Interviewer: The target is the Cupin 2 conserved barrel domain protein from Halobacteria: MPDVTSLETLEEAPHAEVFEERTPRTVRLQLDADDRVPKHRHPESNVVIHLIDGAVDLTLGEEVFGLEPGDVVRFDGDQDVSPYAVEDSTALVVFAPKTDA

The starting antibody Fv, numbered sequentially along each chain, is: VH: EVQLVQSGAEVKKPGASVKVSCKASGYTSTRLFMHWVRQAPGQGLEWIGGILPRFGTTKYRQKFQGRVTMTADTSTSTVYMELSSLRSEDTAVYYCARLYIDYDSRILIEGLAVWGQGTLVTVSS VL: DVQVTQSPSSLSASVGDRVTITCRSSQSSDDPGVFIFISWYLHKPGKAPQLLIYETSSRESGVPDRFSGSGSGTDFTLTISSLQPEDFATYYCMQTYKGRRTFGQGTKVEIK

Backbone model:
């Protein structure tokens, strides 16, 4: 049977685990306007972010990329990552484990 | 280069209101909060709040909630801070300030990198 | 509101001295889910504040490399490795936490 979660029922912020299963790990990111996650890395994953609502300026390495609702971005997690919420924002984040050994 | 230019000095009586403007020129973005910071004589810097010009979203420090109103006019790249029910302790220099972002060069500076020149507000009887 | 305590409130120093200013948050950046951003400002009378350091240790463009920032947990520092005549000013740390900004009370650096 598939796991089904309605994102709006989650209560944790800024990060809420969407499923107990972590392969793949799926997180709802919820940031208030002008809030941000500090630079961090996910060296063992490729990362997908789907911006559902709001607006996010995403720093990858030394560069910033503006995201609008509906945008999907994919990147190598082995770099500095820091989302900044332009306004109250909701995103879905999926961590896709790298297959290399 | 982004510059922030503020309106001129104001003298007000207790109980009145003051409205200070901050106009951005050069490259600017409505996707960044414009923050307001003040310094009373002999005191340190104090954050008042900020406004996101594109949507009018505001955040105010609790101390000022109910007395401060921030608005924006994106057509003129101008934000305003209005402080009501003025008291003598509201005498201060008021600054607008913000982060720096440039989507073309993909640079974001996550501190208050750009400041206005300051506006002296004097509250006296 | 989160409190930020800056020390010392003033100091006297000579050109060439090493100066260290500390900033302490009432919240720990080591705690899970606590995201604290520290920036440092120089302020001279009659002028707008100037950003020196953001995100704890990142130097703003044009800021001399004698200025450095460090810290973690609750404790953060600004260091001036060799004080210059233009560095006599008041210095502020600012904490950003959940989009809210809180300044330290300031440190006045005076010529000895």
């Amino acid at each position: 049977m598939p796991d089904v979660t309605s994102l709006e029922t989650l209560e944790e912020a800024p990060h809420a685990e969407v499923f107990e299963e972590r392969t793949p790990r799926t997180v709802r990111l919820q940031l208030d306007a002008d809030d941000r996650v500090p630079k961090h890395r996910h060296p063992e994953s490729n990362v997908v972010i789907h911006l559902i609502d709001g607006a996010v300026d995403l720093t990858l390495g030394e560069e910033v990329f503006g995201l609008e609702p509906g945008d999907v971005v994919r990147f190598d997690g082995d770099q500095d990552v820091s989302p900044y919420a332009v306004e109250d924002s909701t995103a879905l984040v999926v961590f896709a484990p790298k297959t290399d050994a | 280069e982004v510059q922030l230019v503020q309106s001129g000095a104001e003298v007000k009586k207790p109980g009145a209101s003051v409205k200070v403007s901050c106009k951005a020129s050069g490259y600017t973005s409505t996707r960044l909060f414009m923050h307001w910071v003040r310094q009373a004589p002999g005191q340190g810097l104090e954050w008042i709040g900020g406004i996101l010009p594109r949507f009018g979203t505001t955040k105010y420090r609790q101390k000022f909630q109910g007395r401060v109103t921030m608005t924006a006019d994106t057509s003129t790249s101008t934000v305003y801070m209005e402080l009501s029910s003025l008291r003598s302790e509201d005498t201060a220099v008021y600054y607008c300030a913000r982060l720096y972002i440039d989507y073309d060069s993909r640079i974001l500076i996550e501190g208050l990198a750009v400041w206005g020149q300051g506006t002296l507000v004097t509250v006296s009887s | 509101d989160v409190q930020v305590t800056q020390s010392p409130s003033s100091l006297s120093a000579s050109v060439g001295d090493r100066v260290t200013i500390t900033c302490r948050s009432s919240q720990s950046s080591d705690d899970p889910g606590v995201f604290i951003f520290i920036s440092w400002y120089l302020h001279k009378p009659g002028k707008a504040p100037q950003l020196l350091i953001y995100e704890t240790s990142s130097r703003e463009s044009g800021v001399p490399d004698r200025f450095s920032g460090s810290g973690s947990g609750t404790d953060f520092t600004l260091t001036i490795s060799s004080l210059q005549p233009e560095d006599f000013a008041t210095y502020y740390c600012m904490q950003t936490y959940k989009g809210r900004r809180t300044f330290g009370q300031g440190t006045k650096v005076e010529i000895k």

Designer: Every structure and outcome here is computed, and none is measured.

Interviewer: In the first round, is heavy R106K tolerated without loss of affinity?

Designer: Yes, predicted affinity is about unchanged, so the starting design remains the parent, the best design so far. Heavy R106, in CDR-H3, lies against target E63, V64 and F65, with a salt bridge to E63 and a backbone-to-backbone hydrogen bond to V64. Lysine keeps only the V64 packing, which suggests the rest is dispensable.

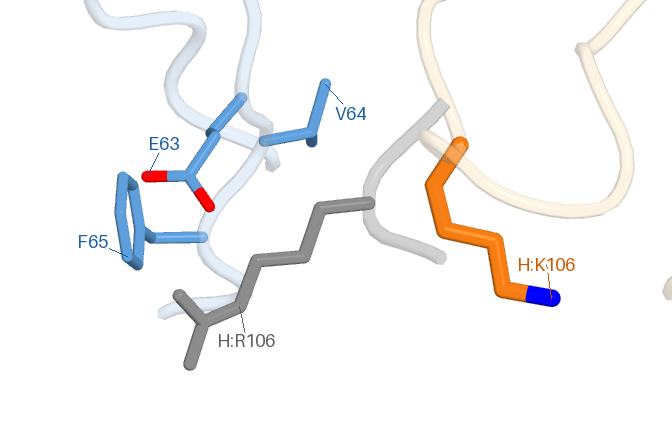
Heavy R106K near target E63, V64 and F65, with the old side chain gray, the new one orange and the target's residues blue. Here and below, any dashes link polar atoms that lie close in one sampled model; the text follows the consensus of the predictions, so the two can differ.

Interviewer: Does heavy R106I make this a weaker binder?

Designer: Yes, it is predicted to be far weaker. Where arginine lies along target E63 to F65, the isoleucine variant has no reliable pose to inspect. Unlike arginine and lysine, isoleucine branches next to the backbone, which may suit this loop poorly.

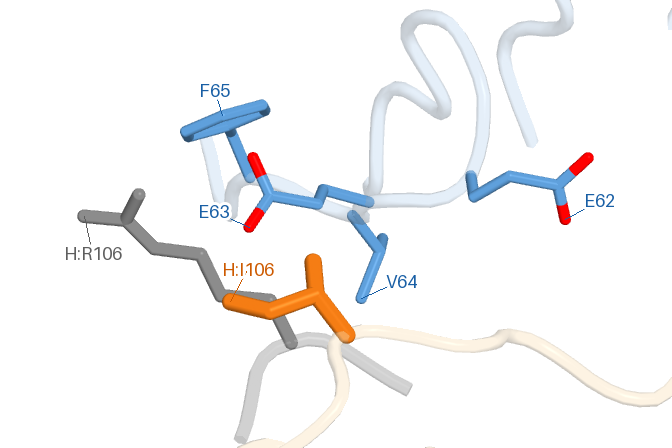
Heavy R106I, laid onto the parent's pose, beside target E62, E63, V64 and F65.

Interviewer: Is the light F35Y variant a stronger binder?

Designer: No, it is expected to bind about as well, so the parent stays. In CDR-L1, either ring rests on target P14, H15, V37 and P38. Tyrosine adds a hydrogen bond to target H15, while heavy I101 loses contact with target V64. The shared aromatic ring seems to matter more than the hydroxyl.

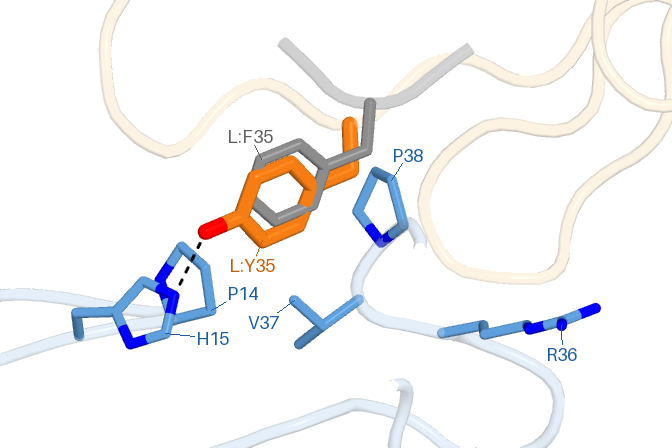
Light F35Y among target P14, H15, R36, V37 and P38.

Interviewer: Suppose someone swaps in heavy K59I. Is that an upgrade for binding?

Designer: No, a large predicted downgrade. Heavy K59, in CDR-H2, touches target A33 and hydrogen-bonds to its backbone. The variant cannot be placed with confidence, so the cause is uncertain, but an isoleucine side chain cannot donate that bond.

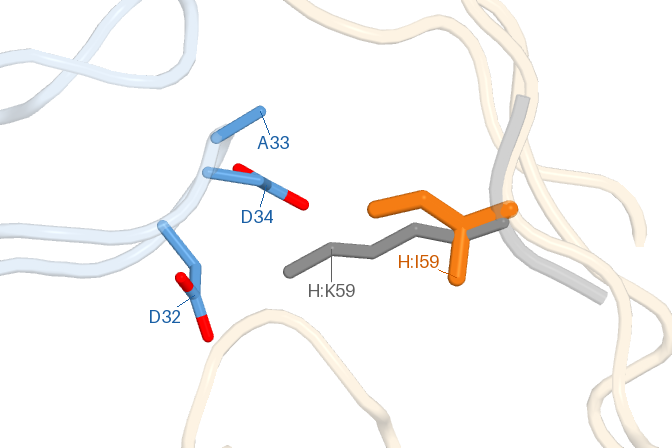
Heavy K59I beside target D32, A33 and D34.

Interviewer: Is heavy E110Q tolerated without losing affinity?

Designer: Yes, modelled affinity is about the same, and the parent is kept. This CDR-H3 glutamate meets target R36 through packing, a backbone hydrogen bond and a salt bridge. Glutamine gives up the charge but still touches and hydrogen-bonds to R36, and it reaches target Y84. Light E55 also settles against target R36. A neutral polar partner apparently suffices here.

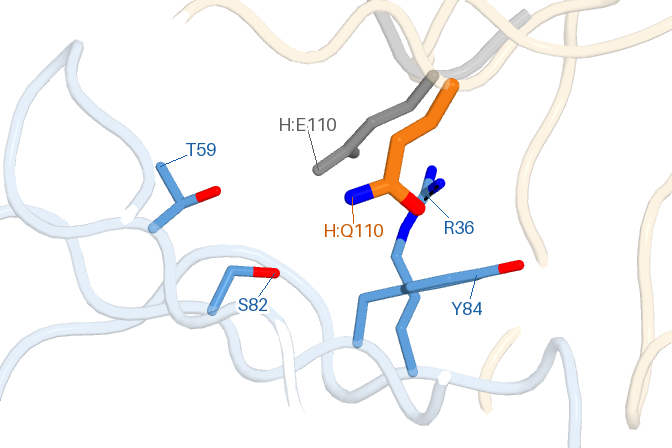
Heavy E110Q with target R36, T59, S82 and Y84.

Interviewer: I wonder whether light G33N weakens binding.

Designer: It strengthens predicted binding, in fact, and this variant becomes the parent. Glycine at this CDR-L1 position makes no lasting contact. Asparagine lies against target A13, P14 and H15, hydrogen-bonding to the backbone and side chain of H15. Its amide can both donate and accept hydrogen bonds, which probably suits this stretch where a loop meets a strand.

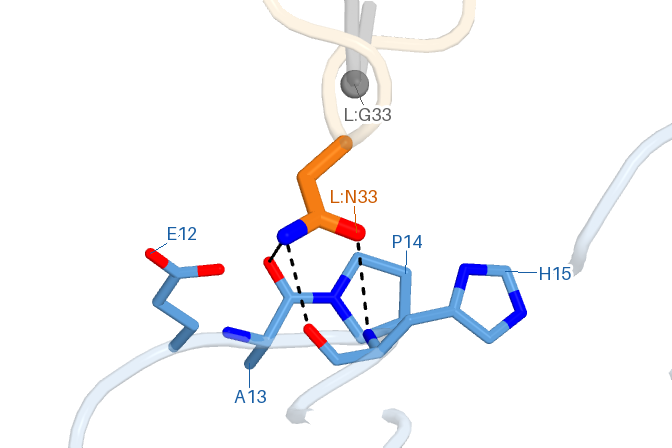
Light G33N beside target E12, A13, P14 and H15.

Interviewer: Does adding heavy L99Q give a stronger binder?

Designer: Yes, stronger by prediction, and it is carried forward with light G33N. Leucine in CDR-H3 leans on target Y84, whereas glutamine only grazes target D34 and Y84. Heavy K59 gains packing against target A33, but heavy I101 loses target D57 and V64, and heavy Y103 loses its hydrogen bond to D57. These contacts don't explain the improvement.

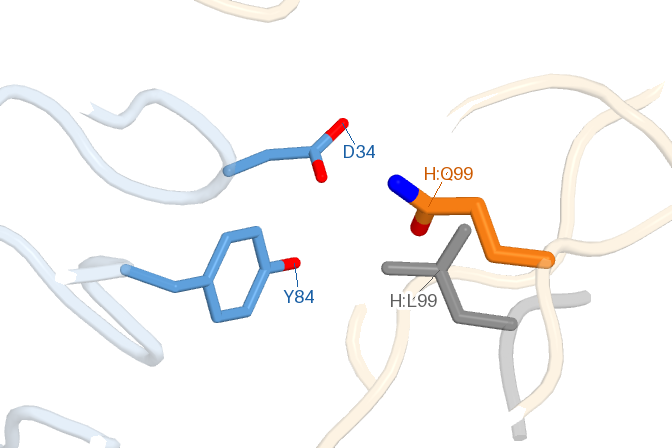
Heavy L99Q with target D34 and Y84.

Interviewer: Suppose light N33D goes in. Is that an upgrade?

Designer: No, a steep downgrade in computed binding. In the current parent, asparagine hydrogen-bonds to the backbone of target A13 and H15 and to the H15 side chain, and packs against P14 and H15. Aspartate retains only the P14 packing and the H15 side-chain bond. Elsewhere, heavy R31 gains a salt bridge to target E68 and heavy R106 touches target E63. The likely problem is that aspartate, though similar in shape, lacks the amide's donor group.

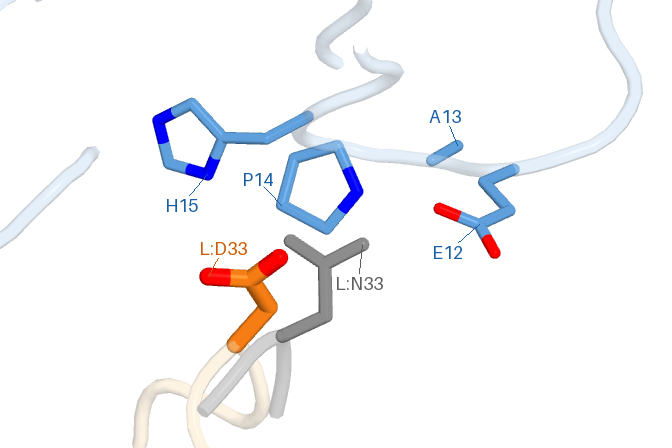
Light N33D beside target E12, A13, P14 and H15.

Interviewer: Can the parent take light F35D without loss of affinity?

Designer: No, predicted affinity falls sharply. Phenylalanine covers target P14, H15, V37 and P38, while the aspartate variant yields no trustworthy pose. A short, charged side chain is plausibly a poor match for that largely nonpolar patch.

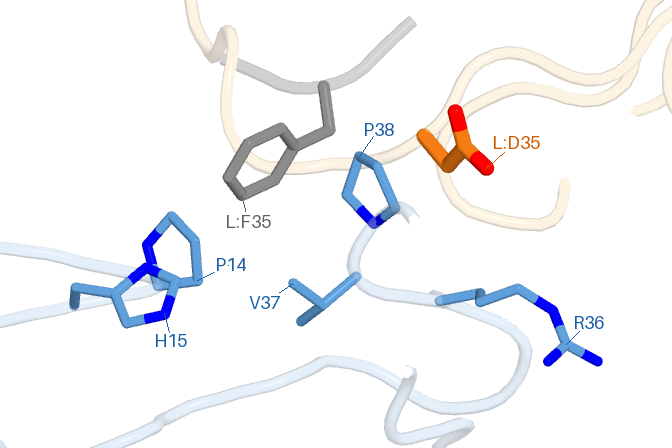
Light F35D among target P14, H15, R36, V37 and P38.

Interviewer: Can you tell me whether heavy F55S makes a weaker binder?

Designer: Not weaker; it is modelled as stronger, and the mutation joins the parent. This CDR-H2 phenylalanine sits against target E87, which serine hardly reaches. Heavy R31 also forms a salt bridge to target E68 that the preceding parent lacks. A small polar residue may be a better neighbour for a glutamate than a bulky hydrophobic ring is.

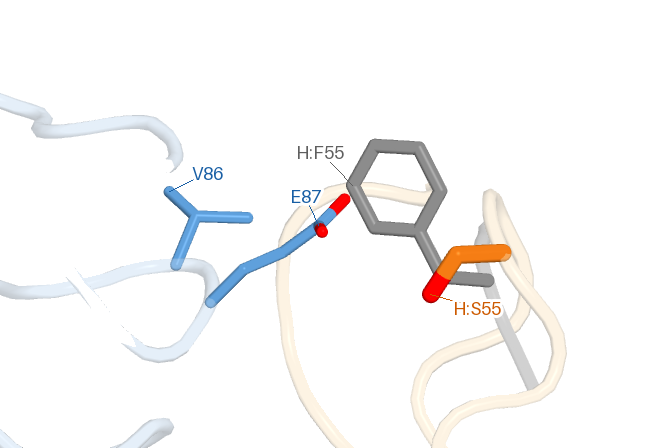
Heavy F55S near target V86 and E87.

Interviewer: Is the heavy F33R variant a stronger binder?

Designer: No, it is predicted to be weaker. The CDR-H1 ring packs against target A33 and D34. Arginine keeps D34 and hydrogen-bonds to the backbone of target V86, but lets go of A33. Heavy Q99 gains a hydrogen bond to target Y84, while heavy L32 loses its packing on Y84 and heavy K59 its packing on target A33. The new polar bonds apparently fail to repay the lost packing.

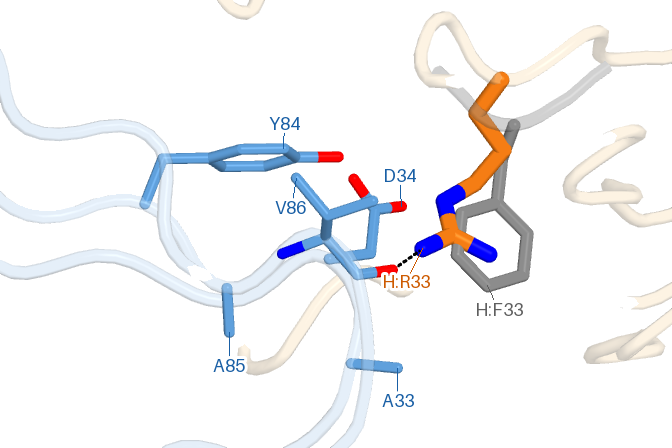
Heavy F33R with target A33, D34, Y84, A85 and V86.

Interviewer: Say heavy R106E is swapped in. Would that be an upgrade?

Designer: No, the prediction is more of a wash, and arginine stays. In this parent, heavy R106 only brushes target V64, and glutamate does the same, while heavy I107 picks up contact with target E62. Reversing the charge probably costs little because the position is now so loosely engaged.

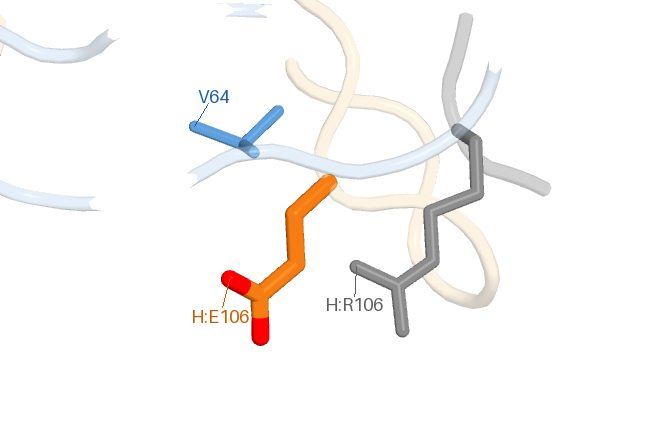
Heavy R106E near target V64, with the parent laid onto the variant's pose.

Interviewer: Is light F35R tolerated with affinity intact?

Designer: No, much of the predicted affinity is lost. Arginine keeps the ring's contacts with target P14 and P38, adding a salt bridge to target D35 and a hydrogen bond to the backbone of target R36. Light K98 also reaches D35. However, the packing on target H15 and V37 goes, light N33 loses its bonds to the target backbone, and heavy L32 leaves target Y84. The flat ring may both cover the patch and help position light N33.

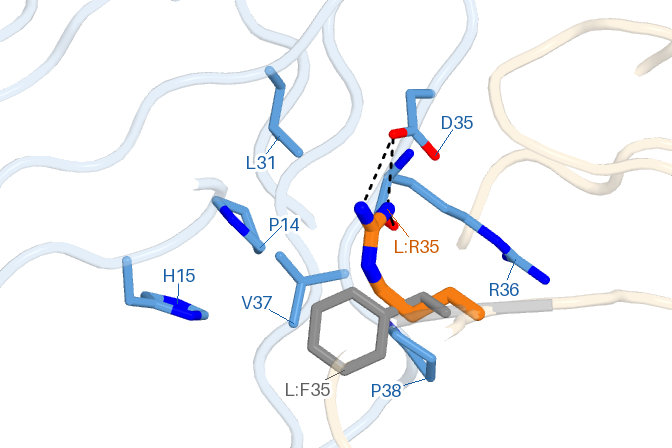
Light F35R among target P14, H15, D35, R36, V37 and P38.

Interviewer: I wonder if heavy K59W makes binding weaker.

Designer: Yes, far weaker in the prediction. Lysine packs against target A33 and bonds to its backbone, but no dependable pose emerges with tryptophan. Since isoleucine also fares badly, I infer that this spot favors a slender, flexible side chain with a charged donor at its tip.

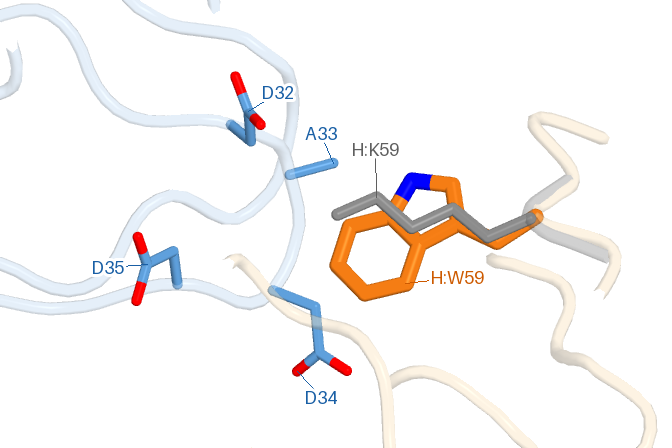
Heavy K59W, laid onto the parent's pose, beside target D32, A33, D34 and D35.

Interviewer: Does the light F35S variant bind more strongly?

Designer: No, it is expected to bind much more weakly. Of the ring's partners, target P14, H15, V37 and P38, serine holds only P38. Light N33 also loses its hydrogen bonds to target A13 and H15. Serine seems too small to span the patch, and the damage extends along the loop.

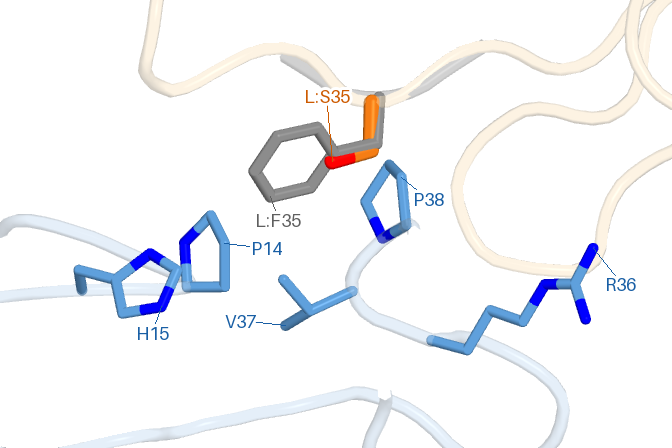
Light F35S among target P14, H15, R36, V37 and P38.

Interviewer: Suppose the mutation is heavy R106L. Is that an upgrade?

Designer: No, computed binding is about level, and the parent stands. Leucine, like arginine, makes only glancing contact with target V64. The contrast with isoleucine could reflect where the side chain branches, but that round uses a different parent, in which this position is more engaged.

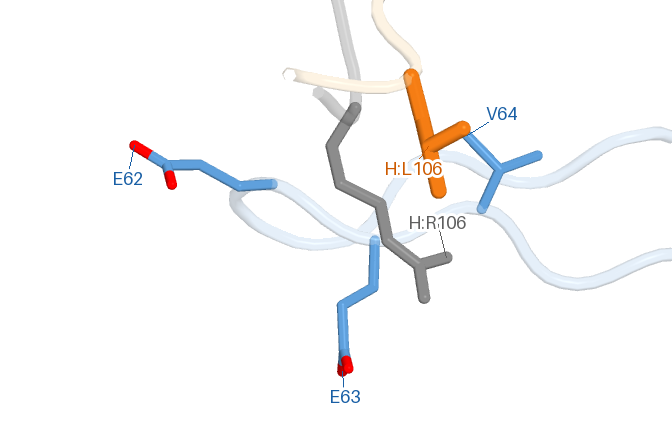
Heavy R106L beside target E62, E63 and V64.

Interviewer: Is light G99R tolerated without loss of affinity?

Designer: No, the predicted loss is large. Glycine in CDR-L3 just skims target A33, D34 and D35. Arginine packs along target D32 to D35, forming salt bridges with D32 and D35. Heavy I101 regains target D57 and V64, and heavy R106 its backbone bond to V64. Yet heavy K59 loses its hydrogen bond and packing with target A33. The added bulk may displace that lysine, at a cost the new contacts cannot cover.

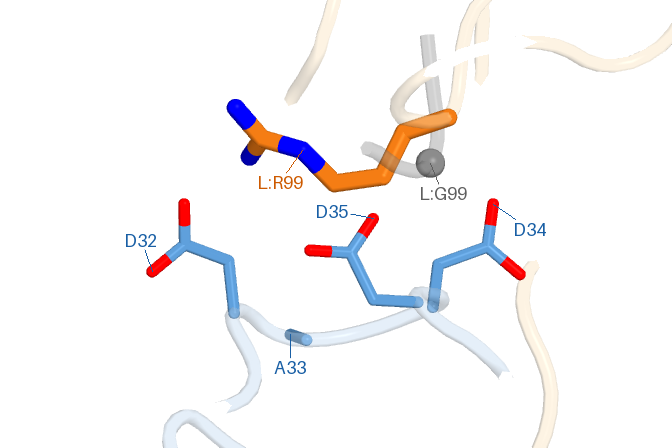
Light G99R beside target D32, A33, D34 and D35.

Interviewer: Can you tell me if light F35A makes this a weaker binder?

Designer: Yes, a much weaker one as modelled. Alanine keeps target P38 but loses P14, H15 and V37. Light N33 loses its bonds to the target backbone, and heavy K59 its packing against target A33. Being nonpolar is apparently not enough without the ring's breadth.

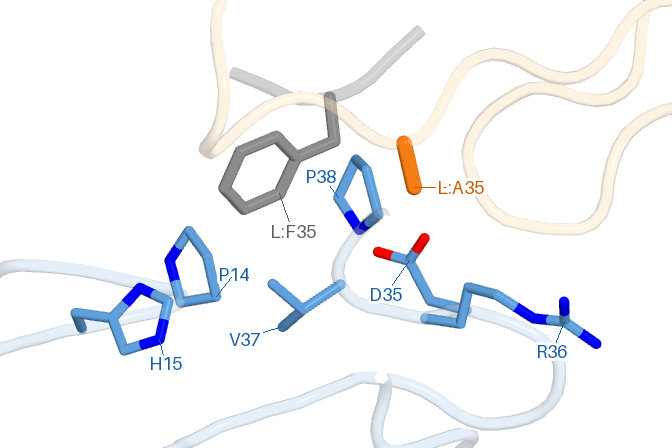
Light F35A among target P14, H15, D35, R36, V37 and P38.

Interviewer: Which design ranks best overall?

Designer: The one carrying light G33N + heavy L99Q + heavy F55S. Its predicted binding is far better than the starting design's, and its interface is modelled with confidence. Its sequence is: VH: EVQLVQSGAEVKKPGASVKVSCKASGYTSTRLFMHWVRQAPGQGLEWIGGILPRSGTTKYRQKFQGRVTMTADTSTSTVYMELSSLRSEDTAVYYCARQYIDYDSRILIEGLAVWGQGTLVTVSS VL: DVQVTQSPSSLSASVGDRVTITCRSSQSSDDPNVFIFISWYLHKPGKAPQLLIYETSSRESGVPDRFSGSGSGTDFTLTISSLQPEDFATYYCMQTYKGRRTFGQGTKVEIK

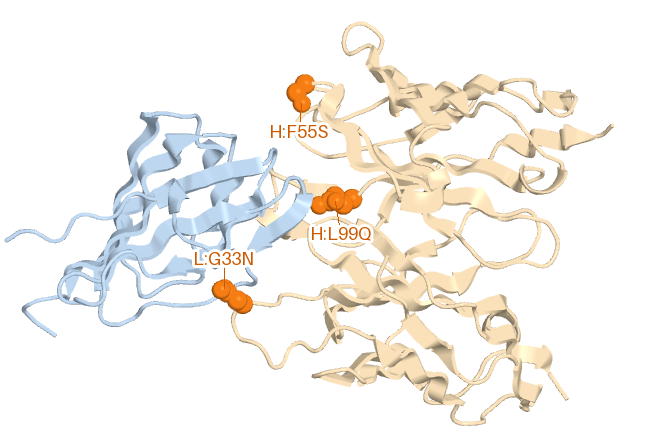
The whole final complex, with the target pale blue, the binder pale orange and the side chains that differ from the start as orange spheres.

Interviewer: What does this target want from a binder?

Designer: The predictions favor an aromatic ring at light 35, over target P14, H15, V37 and P38. Phenylalanine and tyrosine both serve, while the small or charged replacements fare far worse. Nearby, they favor asparagine at light 33, bonding to the backbone of target A13 and H15. Around target A33 and D34, they favor lysine at heavy 59, phenylalanine over arginine at heavy 33, and glycine at light 99, which seems to leave the lysine room.

Salt bridges surround these sites in the final model: heavy R31 with target D57 and E68, heavy R54 with target E68 and E87, light R101 with target D34, and light E55 with target R36. No round isolates their worth. Serine at heavy 55 and glutamine at heavy 99 are preferred to the hydrophobic residues they replace, despite making little contact. Heavy 110 accepts glutamine, and heavy 106 accepts varied side chains, though isoleucine does badly in the starting design.

Above all, the predictions argue against trading ring packing, or the hydrogen bonds that light N33 and heavy K59 make to the target backbone, for extra salt bridges.